Fitting an antibody to a helix with acidic and hydrophobic side chains

How can a binder cover hydrophobic side chains without stranding the charges beside them? The target, a C2H2-type domain-containing protein, poses this problem on a helix where L50, I53 and L57 lie among the acidic E49 and D52 and the polar S48 and T56.

Target sequence: MKKVFCNLFGHHFSISKKVTQHIKEYKCIHCGKQVTTDVNGNLSTLTSELKDINATLEDIYQRRHRAEQQVA

Starting antibody Fv: VH: EVQLQQSGAELVKAGASVKLSCPASGLYFYVELMHWVKQRPEQGLEWIGRIILANGKTKFDPKFQGKATITADTSSNTAYLQLSSLTSEDTAVYYCARSVRNLDDYWGQGTTLTVSS VL: DIQMTQSSSSFSVSLGDRVTITCKATEDIDNALAWYQQKPGSAPRLLISGASNLHTGVPSRFSGSGSGKDYTLSITSLQTEDVATYYCQQYLKSPVTFGGGTKLEIK

Co-folded model of the target and the binder:
């Protein structure tokens, strides 16, 4: 039923993960569909590969932030 | 522009191993993946697996676990496919493809592997 | 694993035809579907991603549609350069899987 509802009325996405300042993951509050920010700022389906890409981006971002704090 | 220059054709005896290379140039994005795809003569495409160039993390089709190993050299942006215990079923063209955020938009020219008995 | 089926392995076509190639997934893939063109001796070429998004540089006579499990690639006004084998690919879940291909042949 929730999937049919979203097919008729559209999705209501809320942030499920902040990957970087600009890249986020979202989940529909009704049907659970997951999407993520593309390079143009639009939302696309959060595929298994995009999950791994986003995890890698998050790790790189955190490592660079930590390295910058340690270099004075 | 992105270029994937795959290594040349290989003729290898059954039972041996081979390592195919896919050096990439012109890569620009934060996270890029290299996929390996098998195509047997007159047959369709089979995904083998991929590697994330930035951290070396891999995923494989279960059919190729134990057969295929994928590695990368991040300093040269080169992905490698190693195939072990070769049989005639491994005779195929092997493609590498660069992927960025849902797009496999650049493919190498393919490497022909022939396994002889 | 998600299996992809292209119901026709080949079509006999004439120049100028409208051609429709179908692809069916064993489960809903939420438009995480690509279409590739492959000519003999060449690597596959990406035509469409996201079920309907035309890739840069691909002629507008190509279009994609569908949702859920059922997807189509359409070519209007077929040209000689469009004679090739066409593959669909799902990329929602690993392992990534391809359809068996549909070959276009000139009558």
């Amino acid at each position: 039923m929730k999937k049919v509802f979203c097919n008729l009325f559209g999705h209501h996405f809320s942030i499920s993960k902040k990957v970087t300042q600009h890249i986020k993951e979202y989940k529909c509050i009704h049907c659970g569909k997951q999407v993520t920010t593309d390079v143009n700022g639009n939302l696309s389906t959060l595929t298994s590969e995009l999950k791994d890409i986003n995890a890698t981006l998050e790790d790189i971002y955190q490592r660079r932030h930590r390295a910058e704090q340690q270099v004075a | 522009e992105v270029q994937l220059q795959q290594s040349g054709a290989e003729l290898v005896k059954a039972g041996a191993s081979v390592k195919l290379s896919c050096p990439a140039s012109g890569l620009y994005f934060y996270v890029e993946l290299m996929h390996w795809v098998k195509q047997r003569p007159e047959q369709g495409l089979e995904w083998i697996g991929r590697i994330i160039l930035a951290n070396g993390k891999t995923k494989f089709d279960p059919k190729f676990q134990g057969k295929a190993t994928i590695t990368a050299d991040t300093s040269s942006n080169t992905a490698y496919l190693q195939l072990s215990s070769l049989t005639s079923e491994d005779t195929a063209v092997y493609y590498c493809a660069r992927s960025v955020r849902n797009l496999d938009d650049y493919w190498g020219q393919g490497t022909t592997l022939t396994v002889s008995s | 694993d998600i299996q992809m089926t292209q119901s026709s392995s080949s079509f006999s076509v004439s120049l100028g035809d409208r051609v429709t190639i179908t692809c069916k997934a064993t489960e809903d893939i939420d438009n995480a579907l690509a279409w590739y063109q492959q000519k003999p001796g060449s690597a596959p070429r990406l035509l469409i991603s996201g079920a309907s998004n035309l890739h840069t540089g691909v002629p507008s006579r190509f279009s994609g549609s569908g949702s859920g499990k059922d997807y189509t690639l359409s070519i209007t006004s077929l040209q000689t350069e469009d004679v090739a084998t066409y593959y669909c690919q799902q990329y929602l879940k690993s392992p990534v899987t391809f359809g068996g291909g549909t070959k276009l042949e000139i009558k």

Numbering runs sequentially along each chain. H: and L: mark the antibody's heavy and light chains, and target residues have no prefix. All structures and effects here come from computation, with no experimental measurement. Each mutant is compared with the parent sequence, meaning the best design so far.

The first mutant combines L to V at position H:33 (CDR-H1) with D to H at H:105 (CDR-H3). The modelled interaction gets stronger. Valine, though shorter, still rests against E49 and I53, and neither residue at H:105 steadily touches the target. Nearby, H:L103 gains contact with D38 and V39, perhaps because the loops settle differently. Both substitutions enter the parent sequence.

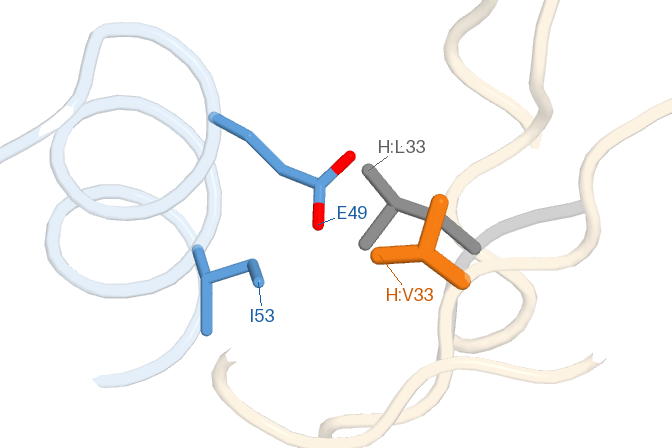
L to V at H:33 beside E49 and I53, with the old side chain gray, the new one orange and target residues blue. Dashes in these pictures mark polar contacts in a single prediction; the text counts only contacts that most of the models share.

Within CDR-H3, R to P at H:101 and L to H at H:103 leave the modelled interaction about the same. Arginine's hydrogen bonds to T36, T37 and N54 disappear, while proline lies against L50 and I53. Histidine keeps V39 but loses D38. New hydrophobic contact may offset the lost bonds. The parent sequence stays.

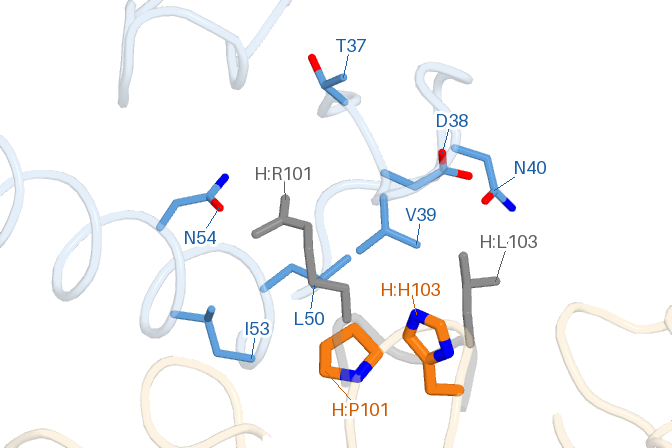
R to P at H:101 and L to H at H:103, near T37, D38, V39, L50, I53 and N54.

With I to N at H:52 and N to L at H:55, both in CDR-H2, the modelled interaction weakens. Isoleucine sits against D52, whereas asparagine only grazes E49 and I53. Leucine still meets T56 but cannot hydrogen-bond to it. Either loss could explain the result.

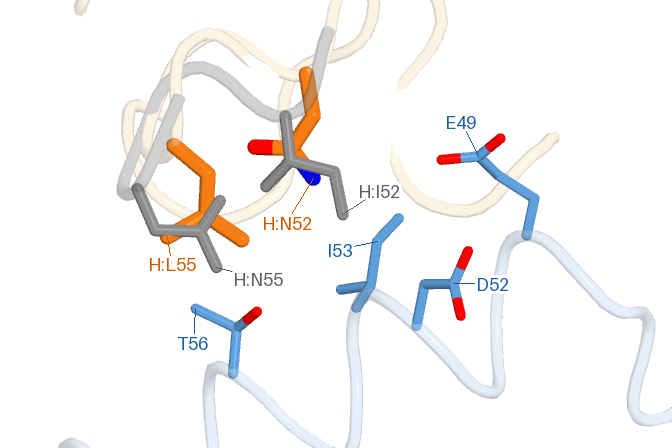
I to N at H:52 and N to L at H:55, near D52, I53 and T56.

Pairing L to F at H:103 with Y to E at L:91 (CDR-L3) makes little difference to the modelled interaction. Phenylalanine keeps only V39, and glutamate gives up tyrosine's packing on T47. A new salt bridge from H:R50 to E49 may compensate. Neither substitution is kept.

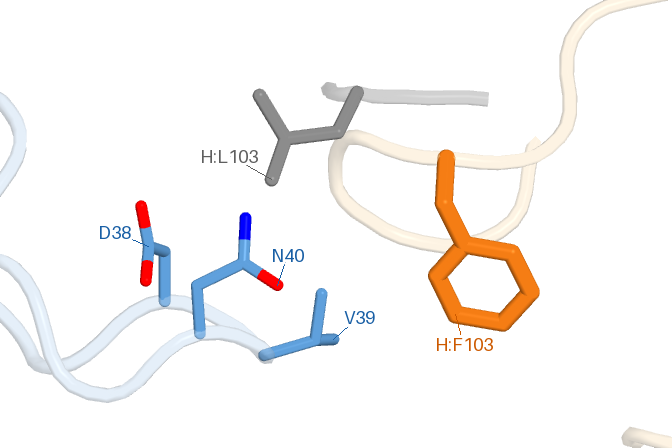
L to F at H:103, near D38, V39 and N40.

The modelled interaction gets weaker with I to L at H:52 and L to T at L:92 (CDR-L3). The new leucine keeps D52 and adds I53. Threonine preserves the backbone hydrogen bond with S48 but loses contact with T47, and H:L103 leaves V39. These losses may outweigh the added contact.

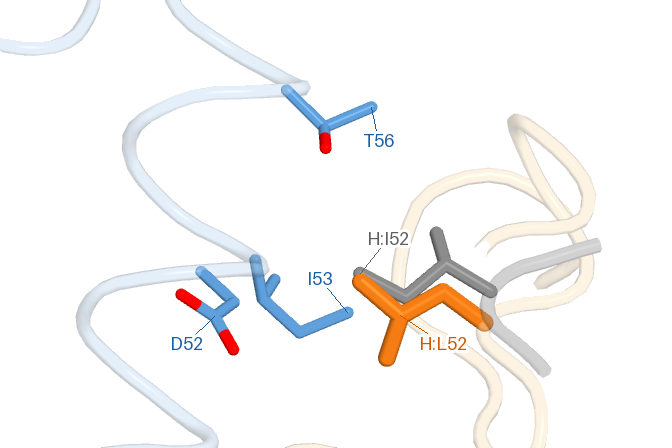
I to L at H:52, near D52, I53 and T56.

Two conservative CDR-H2 substitutions, R to K at H:50 and I to V at H:52, weaken the modelled interaction. Lysine maintains the salt bridge with D52, but the shorter valine scarcely reaches that residue, and H:R101 loses its hold on I23, V39 and N54. Keeping the chemical class evidently need not keep the fit.

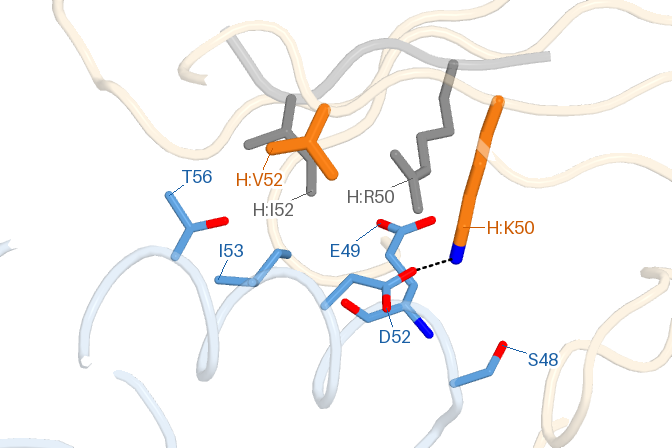
R to K at H:50 and I to V at H:52, near E49, D52 and T56.

For R to K at H:101 with L to Q at L:92, the modelled interaction is weaker. Lysine retains only V39 from arginine's network and, unlike proline earlier, offers no packing on the helix. Glutamine keeps the backbone bond with S48 but loses T47. The cost may come from either chain.

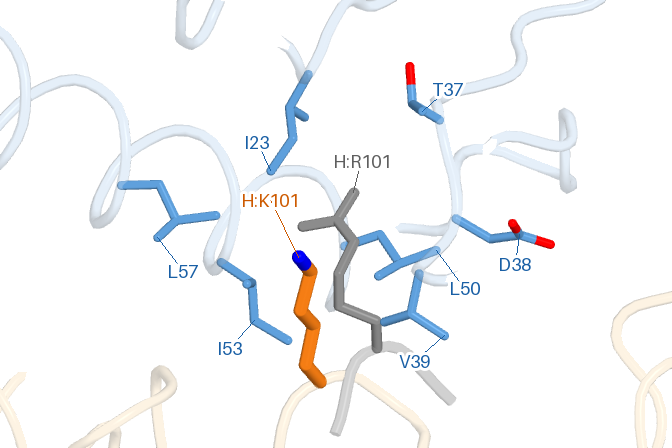
R to K at H:101, near I23, T37, V39 and L50.

Combining V to K at H:33 with L to F at H:103 makes the modelled interaction much weaker. Lysine forms a salt bridge with E49 and still touches I53, but H:H35 loses its hydrogen bond to E49, and phenylalanine has no steady contact. Since the same phenylalanine appears in an earlier neutral mutant, suspicion falls on lysine, whose charge may be costly to bury here.

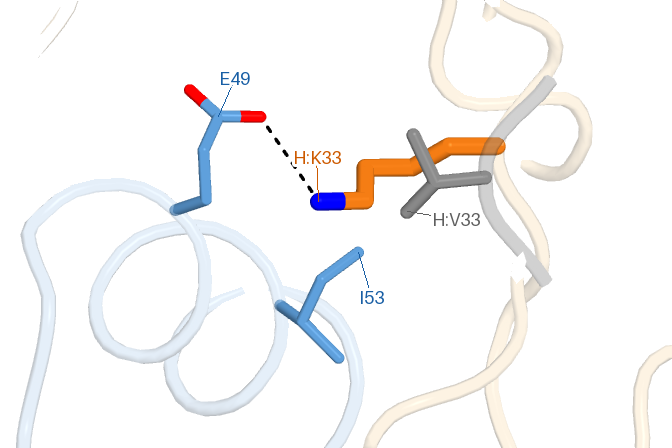
V to K at H:33, beside E49 and I53.

With N to D at H:102 (CDR-H3) and S to D at L:94 (CDR-L3), the modelled interaction strengthens. H:D102 keeps asparagine's contacts with T47 and L50, adds packing on T47 and E49, and now bonds to E49 through the backbone. L:D94 retains the backbone bond to S48 and also packs there. The new acids lie near E49 and D52 respectively, so closer fit may outweigh repulsion. Both join the parent sequence, in which H:R101 now touches only L50.

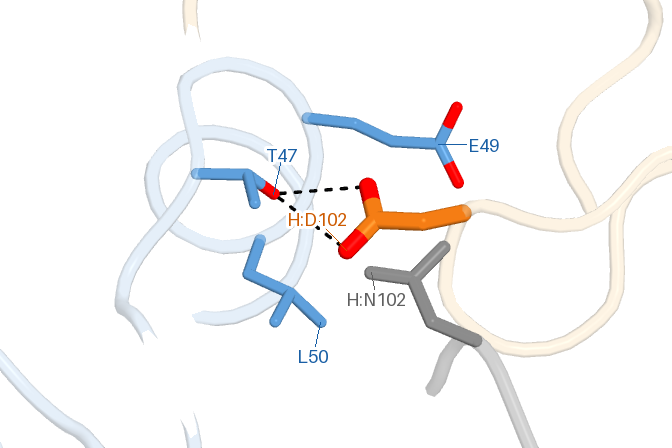
N to D at H:102, near T47, E49 and L50.

K to S at H:59 (CDR-H2) plus R to N at H:101 leaves the modelled interaction essentially unchanged. Serine loses the salt bridge with D52, and asparagine touches V39 instead of L50. H:K57 comes against D52, possibly filling in. The parent sequence stands.

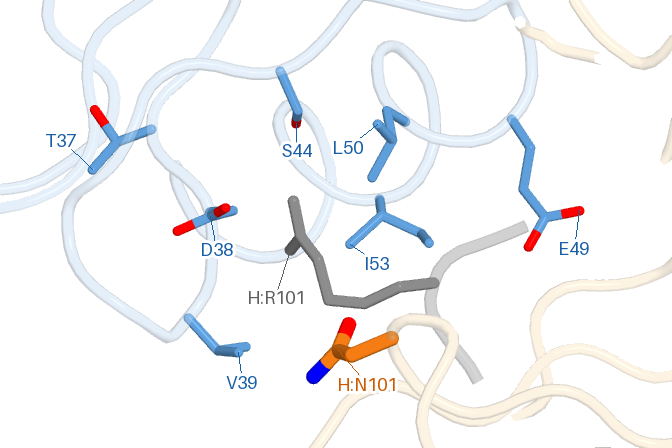
R to N at H:101, near V39, L50 and I53.

In CDR-L3, L to H at L:92 and K to R at L:93 give a modelled interaction of similar strength, and are not adopted. The bond from L:92 to S48 survives, as suits a bond between backbones, and either basic residue at L:93 merely brushes S48.

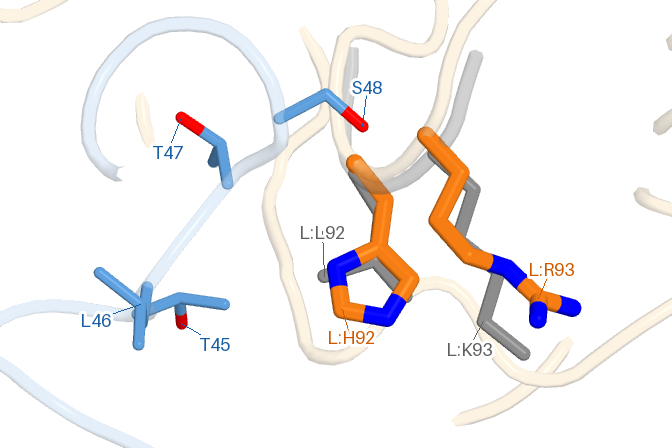
L to H at L:92 and K to R at L:93, near T47 and S48.

The modelled interaction holds steady with Y to V at H:30 (CDR-H1) and L to H at L:92. Neither residue at H:30 makes a lasting contact, and histidine again preserves the backbone bond. The parent sequence is retained.

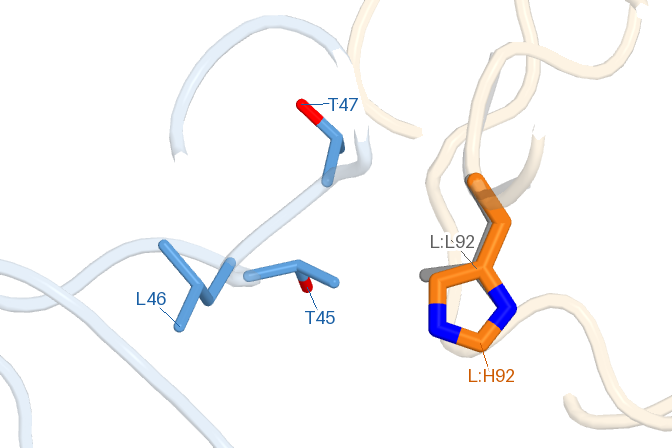
L to H at L:92, near T45, L46 and T47.

V to Y at H:31 (CDR-H1) and D to Q at L:30 (CDR-L1) barely alter the modelled interaction. Of valine's partners I53, T56 and L57, tyrosine keeps only L57. Glutamine stays on T45 but forfeits the salt bridge with K33. New contacts from H:Y30 to I60 and H:I52 to I53 may balance this. Neither substitution is carried forward.

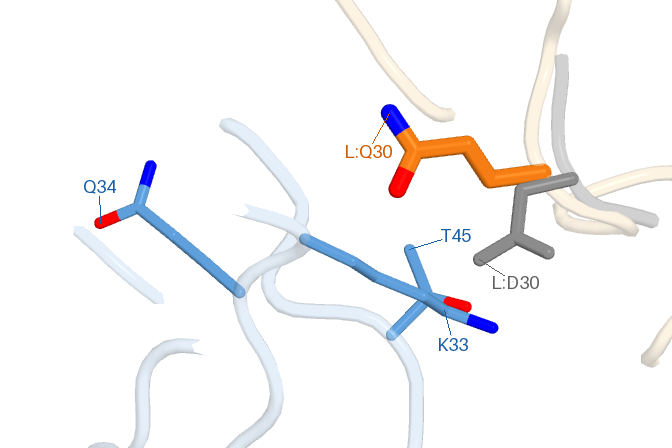
D to Q at L:30, near K33 and T45.

After K to E at H:59 and D to I at H:102, the modelled interaction is about as strong as before. Glutamate turns a salt bridge with D52 into a like-charge encounter, and isoleucine loses the bonds to T47 and E49, though it removes an acid beside E49. The contacts do not readily explain this tolerance. The parent sequence remains.

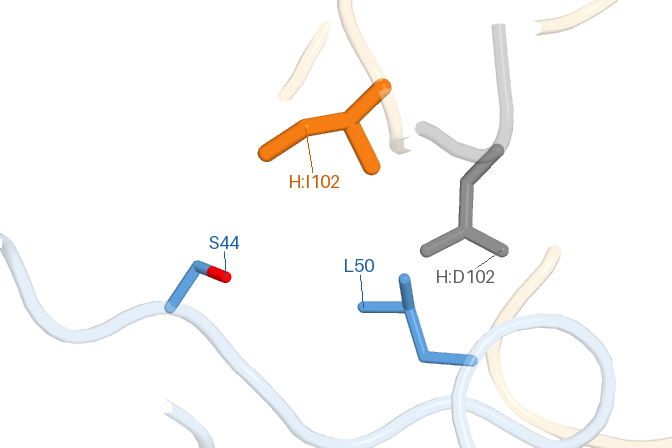
D to I at H:102, near S44 and L50, with the old binder laid onto the new pose.

Y to W at H:30 with K to R at H:57 (CDR-H2) leaves the modelled interaction at much the same level. The larger tryptophan reaches I60, arginine only skims D52 and A55, and H:V31 loses T56. These small gains and losses may cancel, and the parent sequence is unchanged.

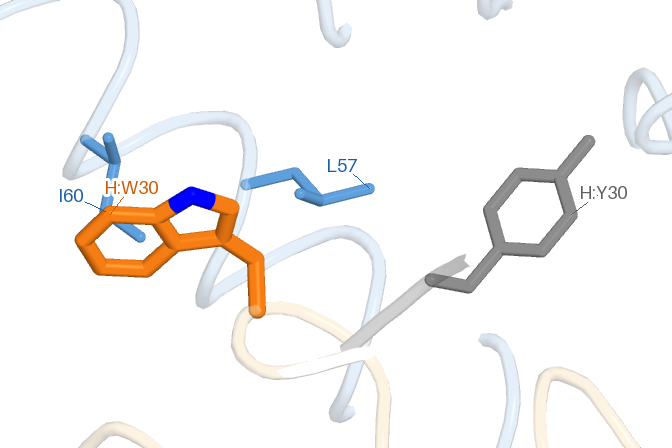
Y to W at H:30, near L57 and I60, with the old binder laid onto the new pose.

The best design therefore carries H:V33, H:D102, H:H105 and L:D94. Its modelled interaction is much stronger than that of the starting antibody, with moderate confidence in the predicted interface.

Final sequence: VH: EVQLQQSGAELVKAGASVKLSCPASGLYFYVEVMHWVKQRPEQGLEWIGRIILANGKTKFDPKFQGKATITADTSSNTAYLQLSSLTSEDTAVYYCARSVRDLDHYWGQGTTLTVSS VL: DIQMTQSSSSFSVSLGDRVTITCKATEDIDNALAWYQQKPGSAPRLLISGASNLHTGVPSRFSGSGSGKDYTLSITSLQTEDVATYYCQQYLKDPVTFGGGTKLEIK

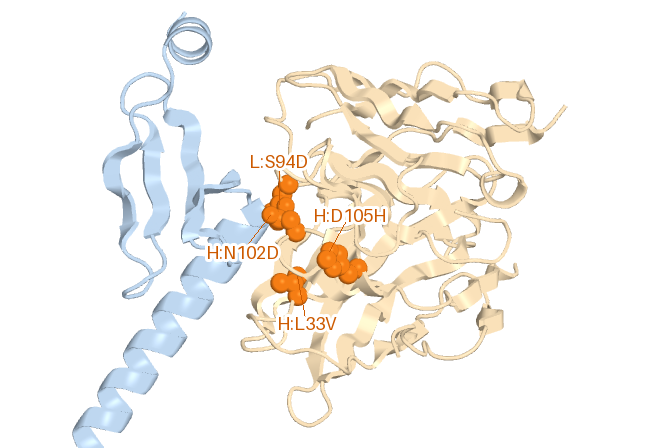
The final complex, with the target pale blue, the binder pale orange and side chains that differ from the start as orange spheres.

The predictions favor compact hydrophobic residues over I53, with valine at H:33 and at H:31, although the latter tolerates tyrosine. They favor isoleucine at H:52 against D52, flanked by H:R50 for a salt bridge and H:N55 for a hydrogen bond to T56. E49 is met by the polar H:H35 and H:S99, while the aspartate pair at H:102 and L:94 fits along T47 to L50. L:92 contributes a backbone bond to S48, and the acids L:D28 and L:D30 pair with K3 and K33.

The predictions argue most against lysine at H:33, and also against replacing H:I52, since every mutant that does so has a weaker modelled interaction. H:30, H:59 and L:93 appear permissive. Because substitutions always come in pairs here, each of these preferences remains an inference, but together they suggest that this site rewards close fit more than added salt bridges.